# Designing a helical minibinder against CbpM

The site on the bacterial chaperone modulatory protein CbpM poses a problem of mixed chemistry. Its helices present flexible methionines and other hydrophobic side chains among arginines and polar groups, so a binder has to cover the greasy surface without stranding the charges beside it. All structures and outcomes here come from computation, and none from experiment.

Target sequence: MEKDVWTVREVVEILNIDEEFIAALQREDIITLMRDDSRGGNLLRRQEIDKIRVAKVLVEDMDINLPGVEVILGMRQNMIDMRRQFDDILKDLADEIRRMFEQGP

Starting binder, 85 residues: MDDELIKKLRKKFFANFIEYVEEEIEAAIELGIDGKKIAKAFRILIKDDLKDFLDDDDDLEEYAEKFEKLVKRVDRRFRRRRRRR

Co-folded model of the target and the binder:
Amino acid sequence: MEKDVWTVREVVEILNIDEEFIAALQREDIITLMRDDSRGGNLLRRQEIDKIRVAKVLVEDMDINLPGVEVILGMRQNMIDMRRQFDDILKDLADEIRRMFEQGP
Amino acid sequence: MDDELIKKLRKKFFANFIEYVEEEIEAAIELGIDGKKIAKAFRILIKDDLKDFLDDDDDLEEYAEKFEKLVKRVDRRFRRRRRRR
Repeated sequence: MEKDVWTVREVVEILNIDEEFIAALQREDIITLMRDDSRGGNLLRRQEIDKIRVAKVLVEDMDINLPGVEVILGMRQNMIDMRRQFDDILKDLADEIRRMFEQGP
Repeated sequence: MDDELIKKLRKKFFANFIEYVEEEIEAAIELGIDGKKIAKAFRILIKDDLKDFLDDDDDLEEYAEKFEKLVKRVDRRFRRRRRRR
């Protein structure tokens, strides 16, 4: 069974963090909670949990303030987005090369 | 696809990618974050989110060095543009 969303309480336990830290990240628009009344209200997707884990390291180990955390997580998101674009380009290139060898115009 | 070709494409992609985040580097410097902290933070990001681009520890150091050089270049340019605070 694959789990994709967690409650705030679950994330507090998994990452060993304060609920206030999550609230602070939300106030700074660093993370986004999703609402699903059928699943207990405010939930966090895996992507947001990964941001919180990285944010914890940046604050606790490196003493970076939350505006700085937001900028660094922005760099992280750009890396993730461009990595997906890279994977798409590789797939298209591989498909084009395969067509050239299988059919030839 | 040839593994050696893919490795070359990943390195080229990374070189182009780091120029893409130049504005975020400048923003971090403007906030007063030390350039060494920016580079150290990015090393964490490489290990977490580009893990499959790394065949060994030498790749990590290569990527980290390229990023650190960019951070230094941006820091010098930022200081020249700003004159004084």

The binder meets the target mainly through its first two helices. Each trial mutates the binder and is compared with the parent, the best design up to that point.

## Phe13→Tyr/Ala41→Pro

Phe13, in helix 1, lies against the target's Met82, Arg83 and Phe86, and Ala41, in helix 2, against its Met62 and Ile72. The variant's predicted grip loosens sharply. No reliable bound structure emerges. Proline may disrupt helix 2, or the new hydroxyl may fit poorly among hydrophobic neighbours.

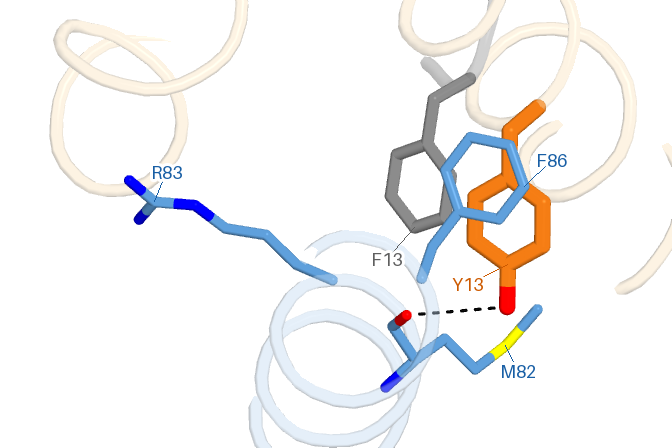
Phe13→Tyr beside Met82, Arg83 and Phe86, with the old side chain gray, the new one orange and target residues blue. Throughout, dashed lines are the polar contacts of just the one model drawn; some don't hold up in repeat predictions, and the text doesn't count them.

## Phe13→Ser/Phe53→Ala

Phe13 and helix 2's Phe53 both touch the target's Arg83 and Phe86. Grafting these mutations onto the parent greatly weakens its modelled hold. The complex cannot be placed with confidence, plausibly because removing both rings strips the cover from one hydrophobic patch.

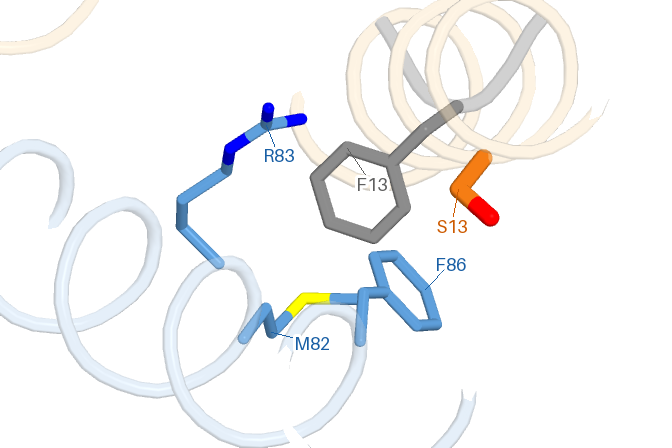
Phe13→Ser near the target's Met82, Arg83 and Phe86.

## Glu24→Lys

Glu24, in helix 1, rests on the target's Met75 and hydrogen-bonds to its Asn78. Predicted binding improves, and this variant becomes the parent.

Lys24 keeps the Met75 contact without the hydrogen bond. The binder's Tyr20 and Ile25 also reach Met75, and Ile6 meets target Leu90, while contacts with target Pro67, Gly68 and Val71 lapse. Lysine's longer hydrocarbon stem may suit methionine, but the contacts give no clear explanation.

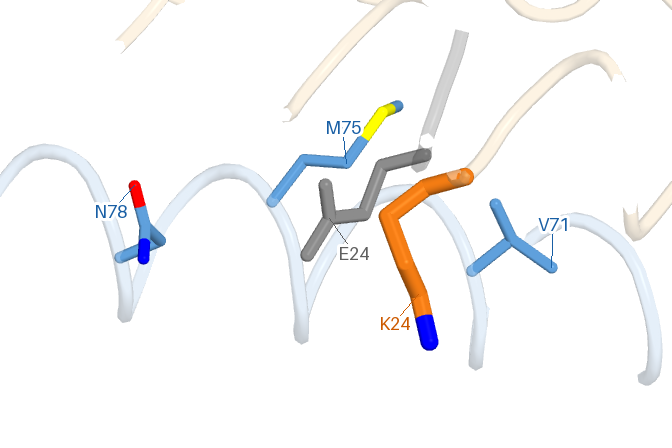
Glu24→Lys near the target's Val71, Met75 and Asn78.

## Arg10→His/Asp49→Gly

Arg10, in helix 1, leans on target Phe86, and Asp49, in helix 2, now touches target Met79. The pair is predicted to impair binding severely, and yields no dependable pose. Glycine may destabilize the helix, and histidine lacks arginine's reach.

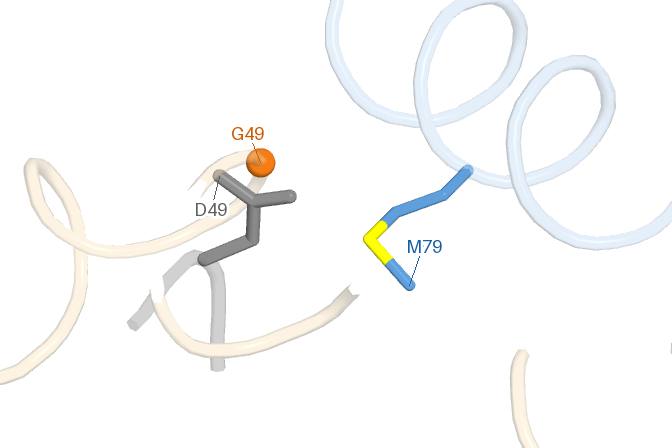
Asp49→Gly beside the target's Met79.

## Ala28→Pro/Leu45→Val

Ala28, in helix 1, contacts target Val71, while Leu45, in helix 2, meets target Val54 and Arg76. Judged against the parent, the mutations confer much poorer predicted binding. The bound arrangement is uncertain. Proline and β-branched valine both suit helices less well than the residues they replace, so either could be responsible.

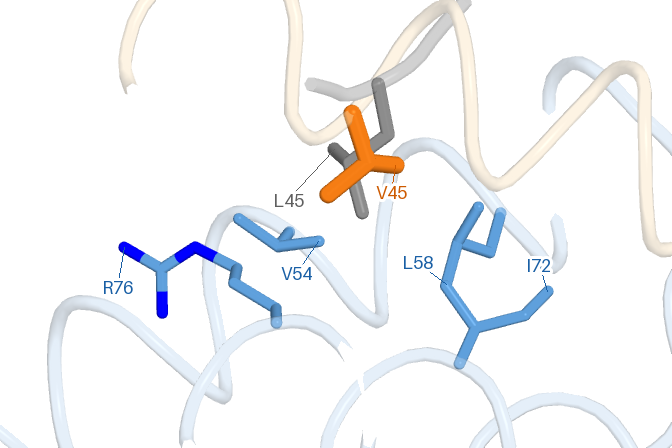
Leu45→Val among the target's Val54, Leu58, Ile72 and Arg76.

## Tyr20→Gln/Asp49→Glu

Tyr20, in helix 1, covers the target's Met75 and Asn78, and Asp49 touches its Met79. The variant's predicted affinity rises above the parent's, and both mutations carry forward.

Gln20 only grazes Asn78, but the binder's Val21 now contacts that residue and Lys24 hydrogen-bonds to it. Glu49 lies along target Arg76, Met79 and Ile80, with a salt bridge to Arg76 and a backbone hydrogen bond to target Arg83. Extra reach at 49 and extra room at 20 could each help.

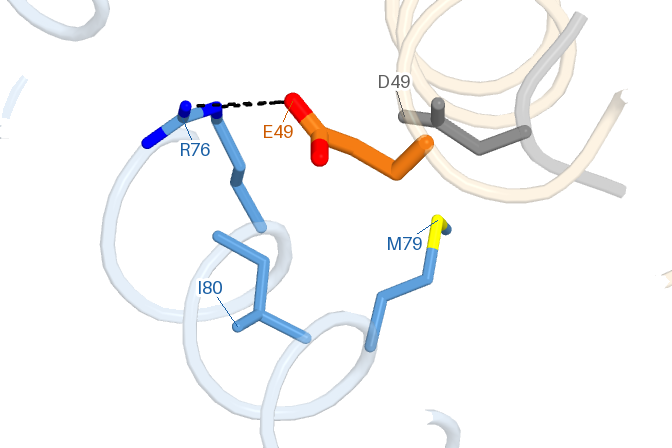
Asp49→Glu beside the target's Arg76, Met79 and Ile80.

## Phe13→His/Ile38→Asn

Phe13 now nestles among the target's Met82, Gln85, Phe86 and Ile89, while Ile38, in helix 2, skims its Met75. The modelled grip loosens greatly.

His13 hydrogen-bonds to the Met82 backbone but loses Ile89, and the binder's Lys24 loses its bond to target Asn78. Asn38 stays marginal. A polar ring may cover this patch poorly, or asparagine may weaken the binder's own core.

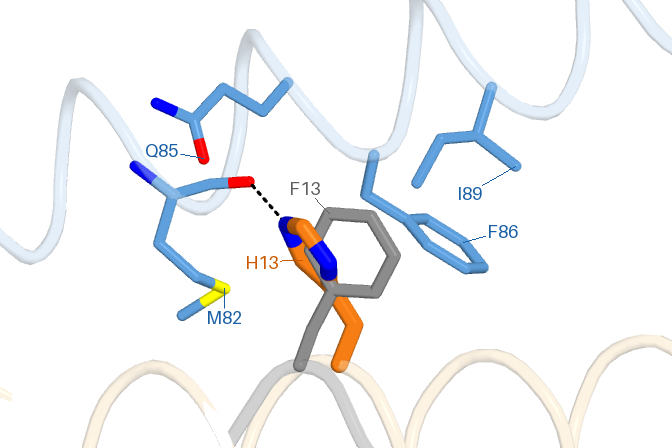
Phe13→His among the target's Met82, Gln85, Phe86 and Ile89.

## Phe14→Val/Ala41→Leu

Phe14, in helix 1, touches the target's Met82, and Ala41 sits against its Met62 and Ile72. Grafting in this pair makes the predicted hold far weaker.

Val14 almost leaves Met82, and Leu41 adds target Leu58. The binder's Leu9, Lys24 and Lys40 all lose interactions, suggesting that bulk at 41 may wedge the chains apart, although valine could contribute.

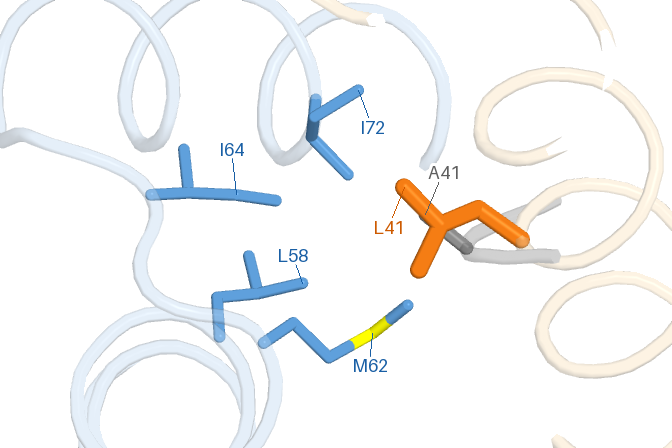
Ala41→Leu among the target's Leu58, Met62, Ile64 and Ile72.

## Lys40→Arg

Lys40, in helix 2, lies along target Met62. Computed binding holds steady, and the parent stays. Arg40 makes the same contact, presumably because both side chains offer a similar hydrocarbon stem.

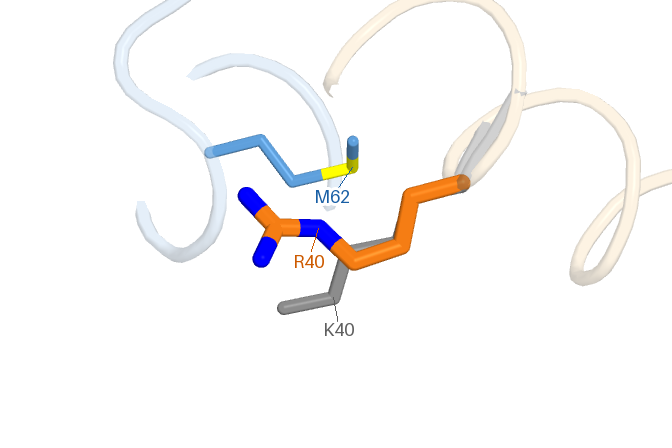
Lys40→Arg beside the target's Met62.

## Arg10→Lys

Arg10 rests on target Phe86. The mutation makes no appreciable difference to predicted binding and is not kept. Lysine preserves the contact, so the guanidinium group appears dispensable.

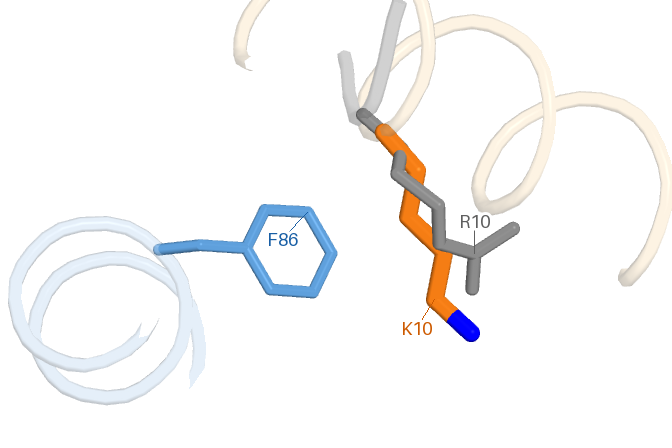
Arg10→Lys beside the target's Phe86.

## Phe17→Leu/Ile44→Phe

Phe17, in helix 1, contacts the target's Asn78, Met79 and Met82, whereas Ile44, in helix 2, only brushes its Val57 and Met62. Judged against the parent, the pair confers improved predicted binding and becomes the new parent.

Leu17 keeps the same partners, and Phe44 settles onto target Val54, Val57 and Met62. The binder's Lys37 gains a salt bridge and a backbone hydrogen bond with target Asp63, while Ala41 leaves Met62. The larger ring plausibly fills unused hydrophobic space, though neither mutation is tested alone.

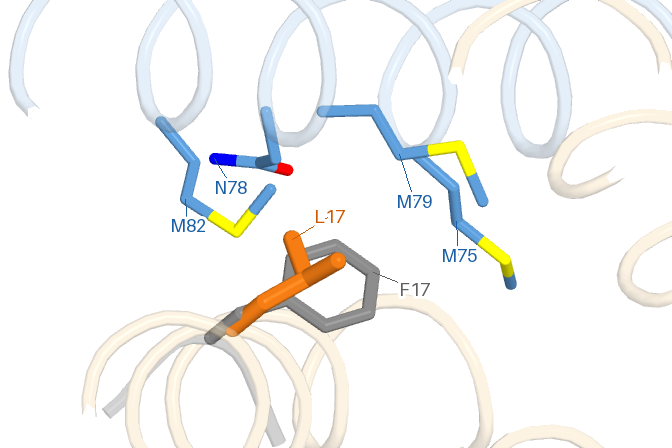
Phe17→Leu near the target's Met75, Asn78, Met79 and Met82.

## Lys24→Ile/Glu49→Asp

Lys24 touches the target's Gly74 and Met75 and bonds to its Asn78. Glu49 contacts target Arg76 and Ile80, with polar links to Arg76 and Arg83. Predicted affinity sinks far below the parent's.

Ile24 contacts target Val71 and Met75 but cannot bond to Asn78. Asp49 keeps its polar links yet loses Ile80, and the binder's Phe13 slips off target Gln85 and Ile89. Lost reach at either position may unsettle the interface.

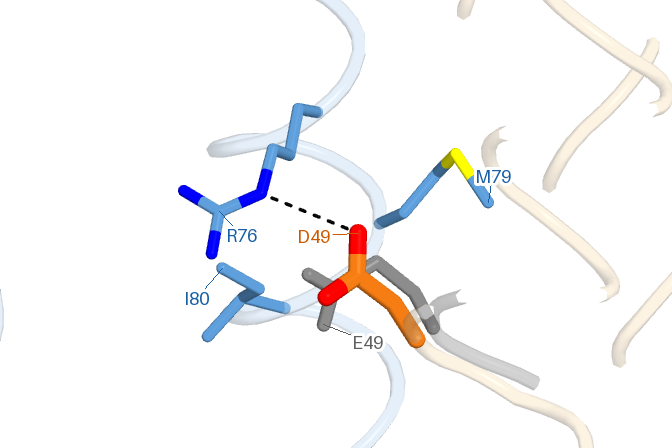
Glu49→Asp beside the target's Arg76, Met79 and Ile80.

## Phe14→Met

Phe14 now makes only glancing contact with target Met82. The computed grip neither tightens nor loosens, so the parent stands. Met14 touches Met82 more fully, but the binder's Phe42 loses target Met75, and the two effects may cancel.

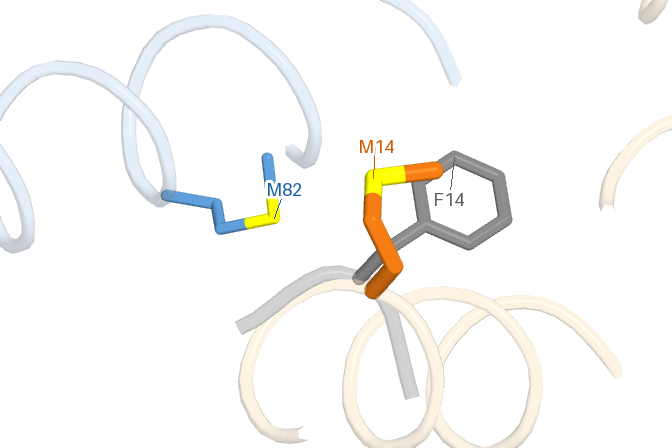
Phe14→Met beside the target's Met82.

## Val21→Trp/Leu45→Trp

Val21, in helix 1, meets the target's Met75 and Asn78, and Leu45 its Arg76 and Met79. Grafting in both tryptophans sharply loosens the predicted grip.

Both rings contact Met75 and Met79, and Trp21 hydrogen-bonds to Asn78. However, the binder's Leu17 loses Asn78, and Phe13 loses target Gln85 and Ile89. Crowding at the centre probably displaces helix 1.

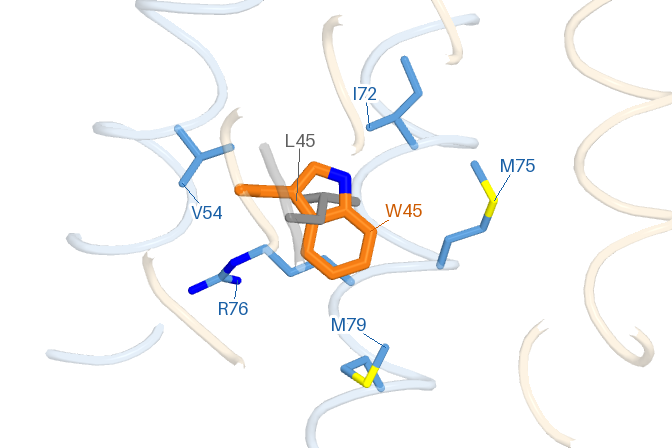
Leu45→Trp among the target's Val54, Ile72, Met75, Arg76 and Met79.

## Phe14→Tyr/Phe53→Tyr

Phe14 grazes the target's Met82, while Phe53 lies against its Met82 and Phe86. Modelled binding holds steady, and neither mutation is kept. The tyrosines reproduce those contacts, suggesting that both positions have room for a hydroxyl.

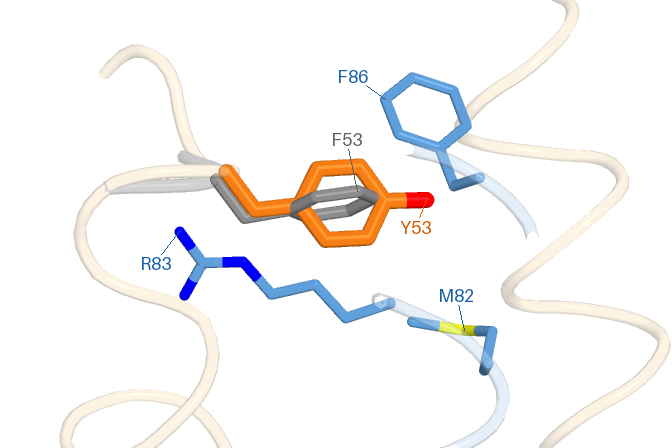
Phe53→Tyr near the target's Met82, Arg83 and Phe86.

## Lys40→Met

Lys40 contacts target Met62. The mutation leaves predicted binding about the same and is set aside. Met40 retains the contact, with some reshuffling around the binder's Phe13, Gln20 and Phe42. Positive charge seems unnecessary at 40.

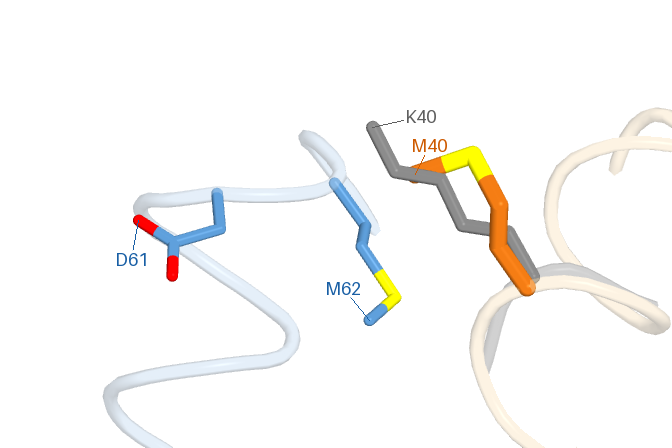
Lys40→Met near the target's Asp61 and Met62.

## Lys24→Leu/Ala28→Met

Lys24 lies on the target's Gly74 and Met75 and bonds to its Asn78, while Ala28 hardly reaches its Val71. Judged against the parent, the pair confers diminished predicted binding.

Both new residues contact Val71 and Met75, and Met28 adds target Ile72. The Asn78 bond disappears, as does the backbone hydrogen bond between the binder's Glu49 and target Arg83. The added hydrophobic contact apparently fails to compensate.

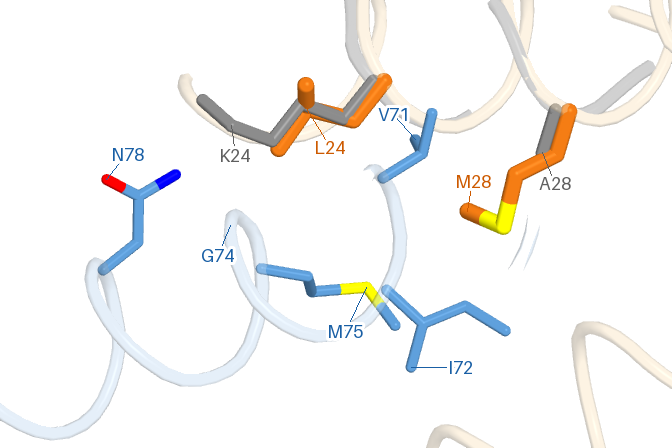
Lys24→Leu/Ala28→Met near the target's Val71, Ile72, Gly74, Met75 and Asn78.

## Glu49→Arg

Glu49 forms a salt bridge with target Arg76, touches target Ile80 and makes a backbone hydrogen bond to target Arg83. Predicted affinity stays level with the parent's, and glutamate remains.

Arg49 loses both polar links and puts like charge near Arg76, yet lies along target Arg76, Met79 and Ile80. Packing by a long side chain may matter more here than charge.

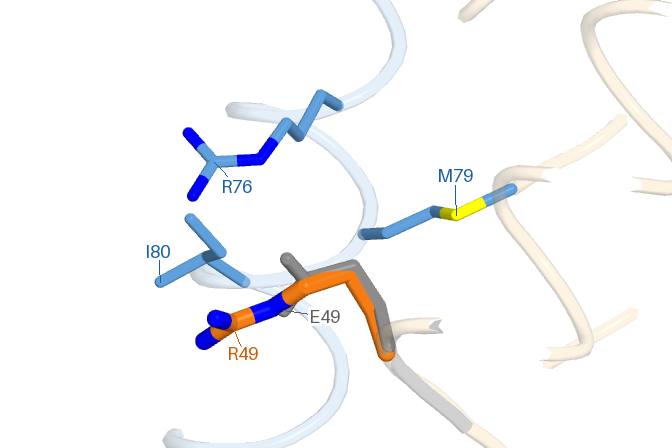
Glu49→Arg beside the target's Arg76, Met79 and Ile80.

## The best design and what the site favors

The best design carries Phe17→Leu/Tyr20→Gln/Glu24→Lys/Ile44→Phe/Asp49→Glu. It is predicted to bind far better than the starting binder, with a confidently modelled interface.

Final sequence: MDDELIKKLRKKFFANLIEQVEEKIEAAIELGIDGKKIAKAFRFLIKDELKDFLDDDDDLEEYAEKFEKLVKRVDRRFRRRRRRR

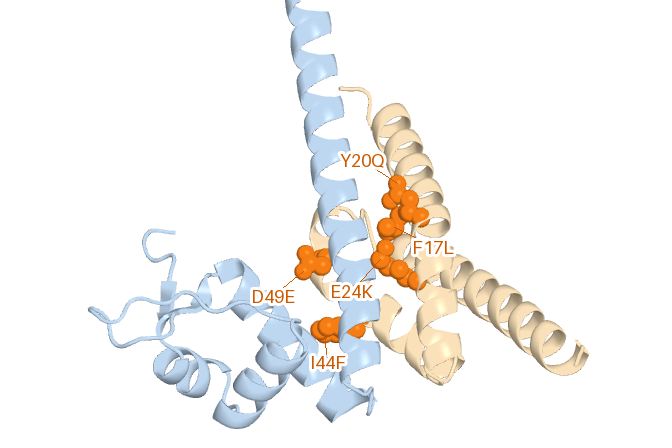
The final complex, with the target pale blue, the binder pale orange and side chains that differ from the start as orange spheres.

The predictions favor hydrophobic cover along the site. The binder's Phe13 and an aromatic residue at 53 enclose the target's Met82 and Phe86. Leu17, Val21, Phe42 and Leu45 cover the stretch around target Met75 and Met79, and Phe44 occupies the patch formed by target Val54, Val57 and Met62.

Around this core, they favor long, flexible side chains. Lysine at binder position 24, the only gain traced to a single mutation, lies on target Met75. Glutamate or arginine serves at 49, beside target Arg76 and Ile80. The binder's Lys37 and Asp48 pair with target Asp63 and Arg53, although their contribution is untested. Binder positions 10, 14 and 40 tolerate some substitutions without predicted gain.

The predictions disfavor proline or glycine within the binder's helices, polar replacements for Phe13, purely hydrophobic residues at 24, and added bulk at 21, 41 or 45. These warnings all come from paired mutations, so the blame on any one position is provisional. New contacts appear worth having only when the surrounding interface stays seated.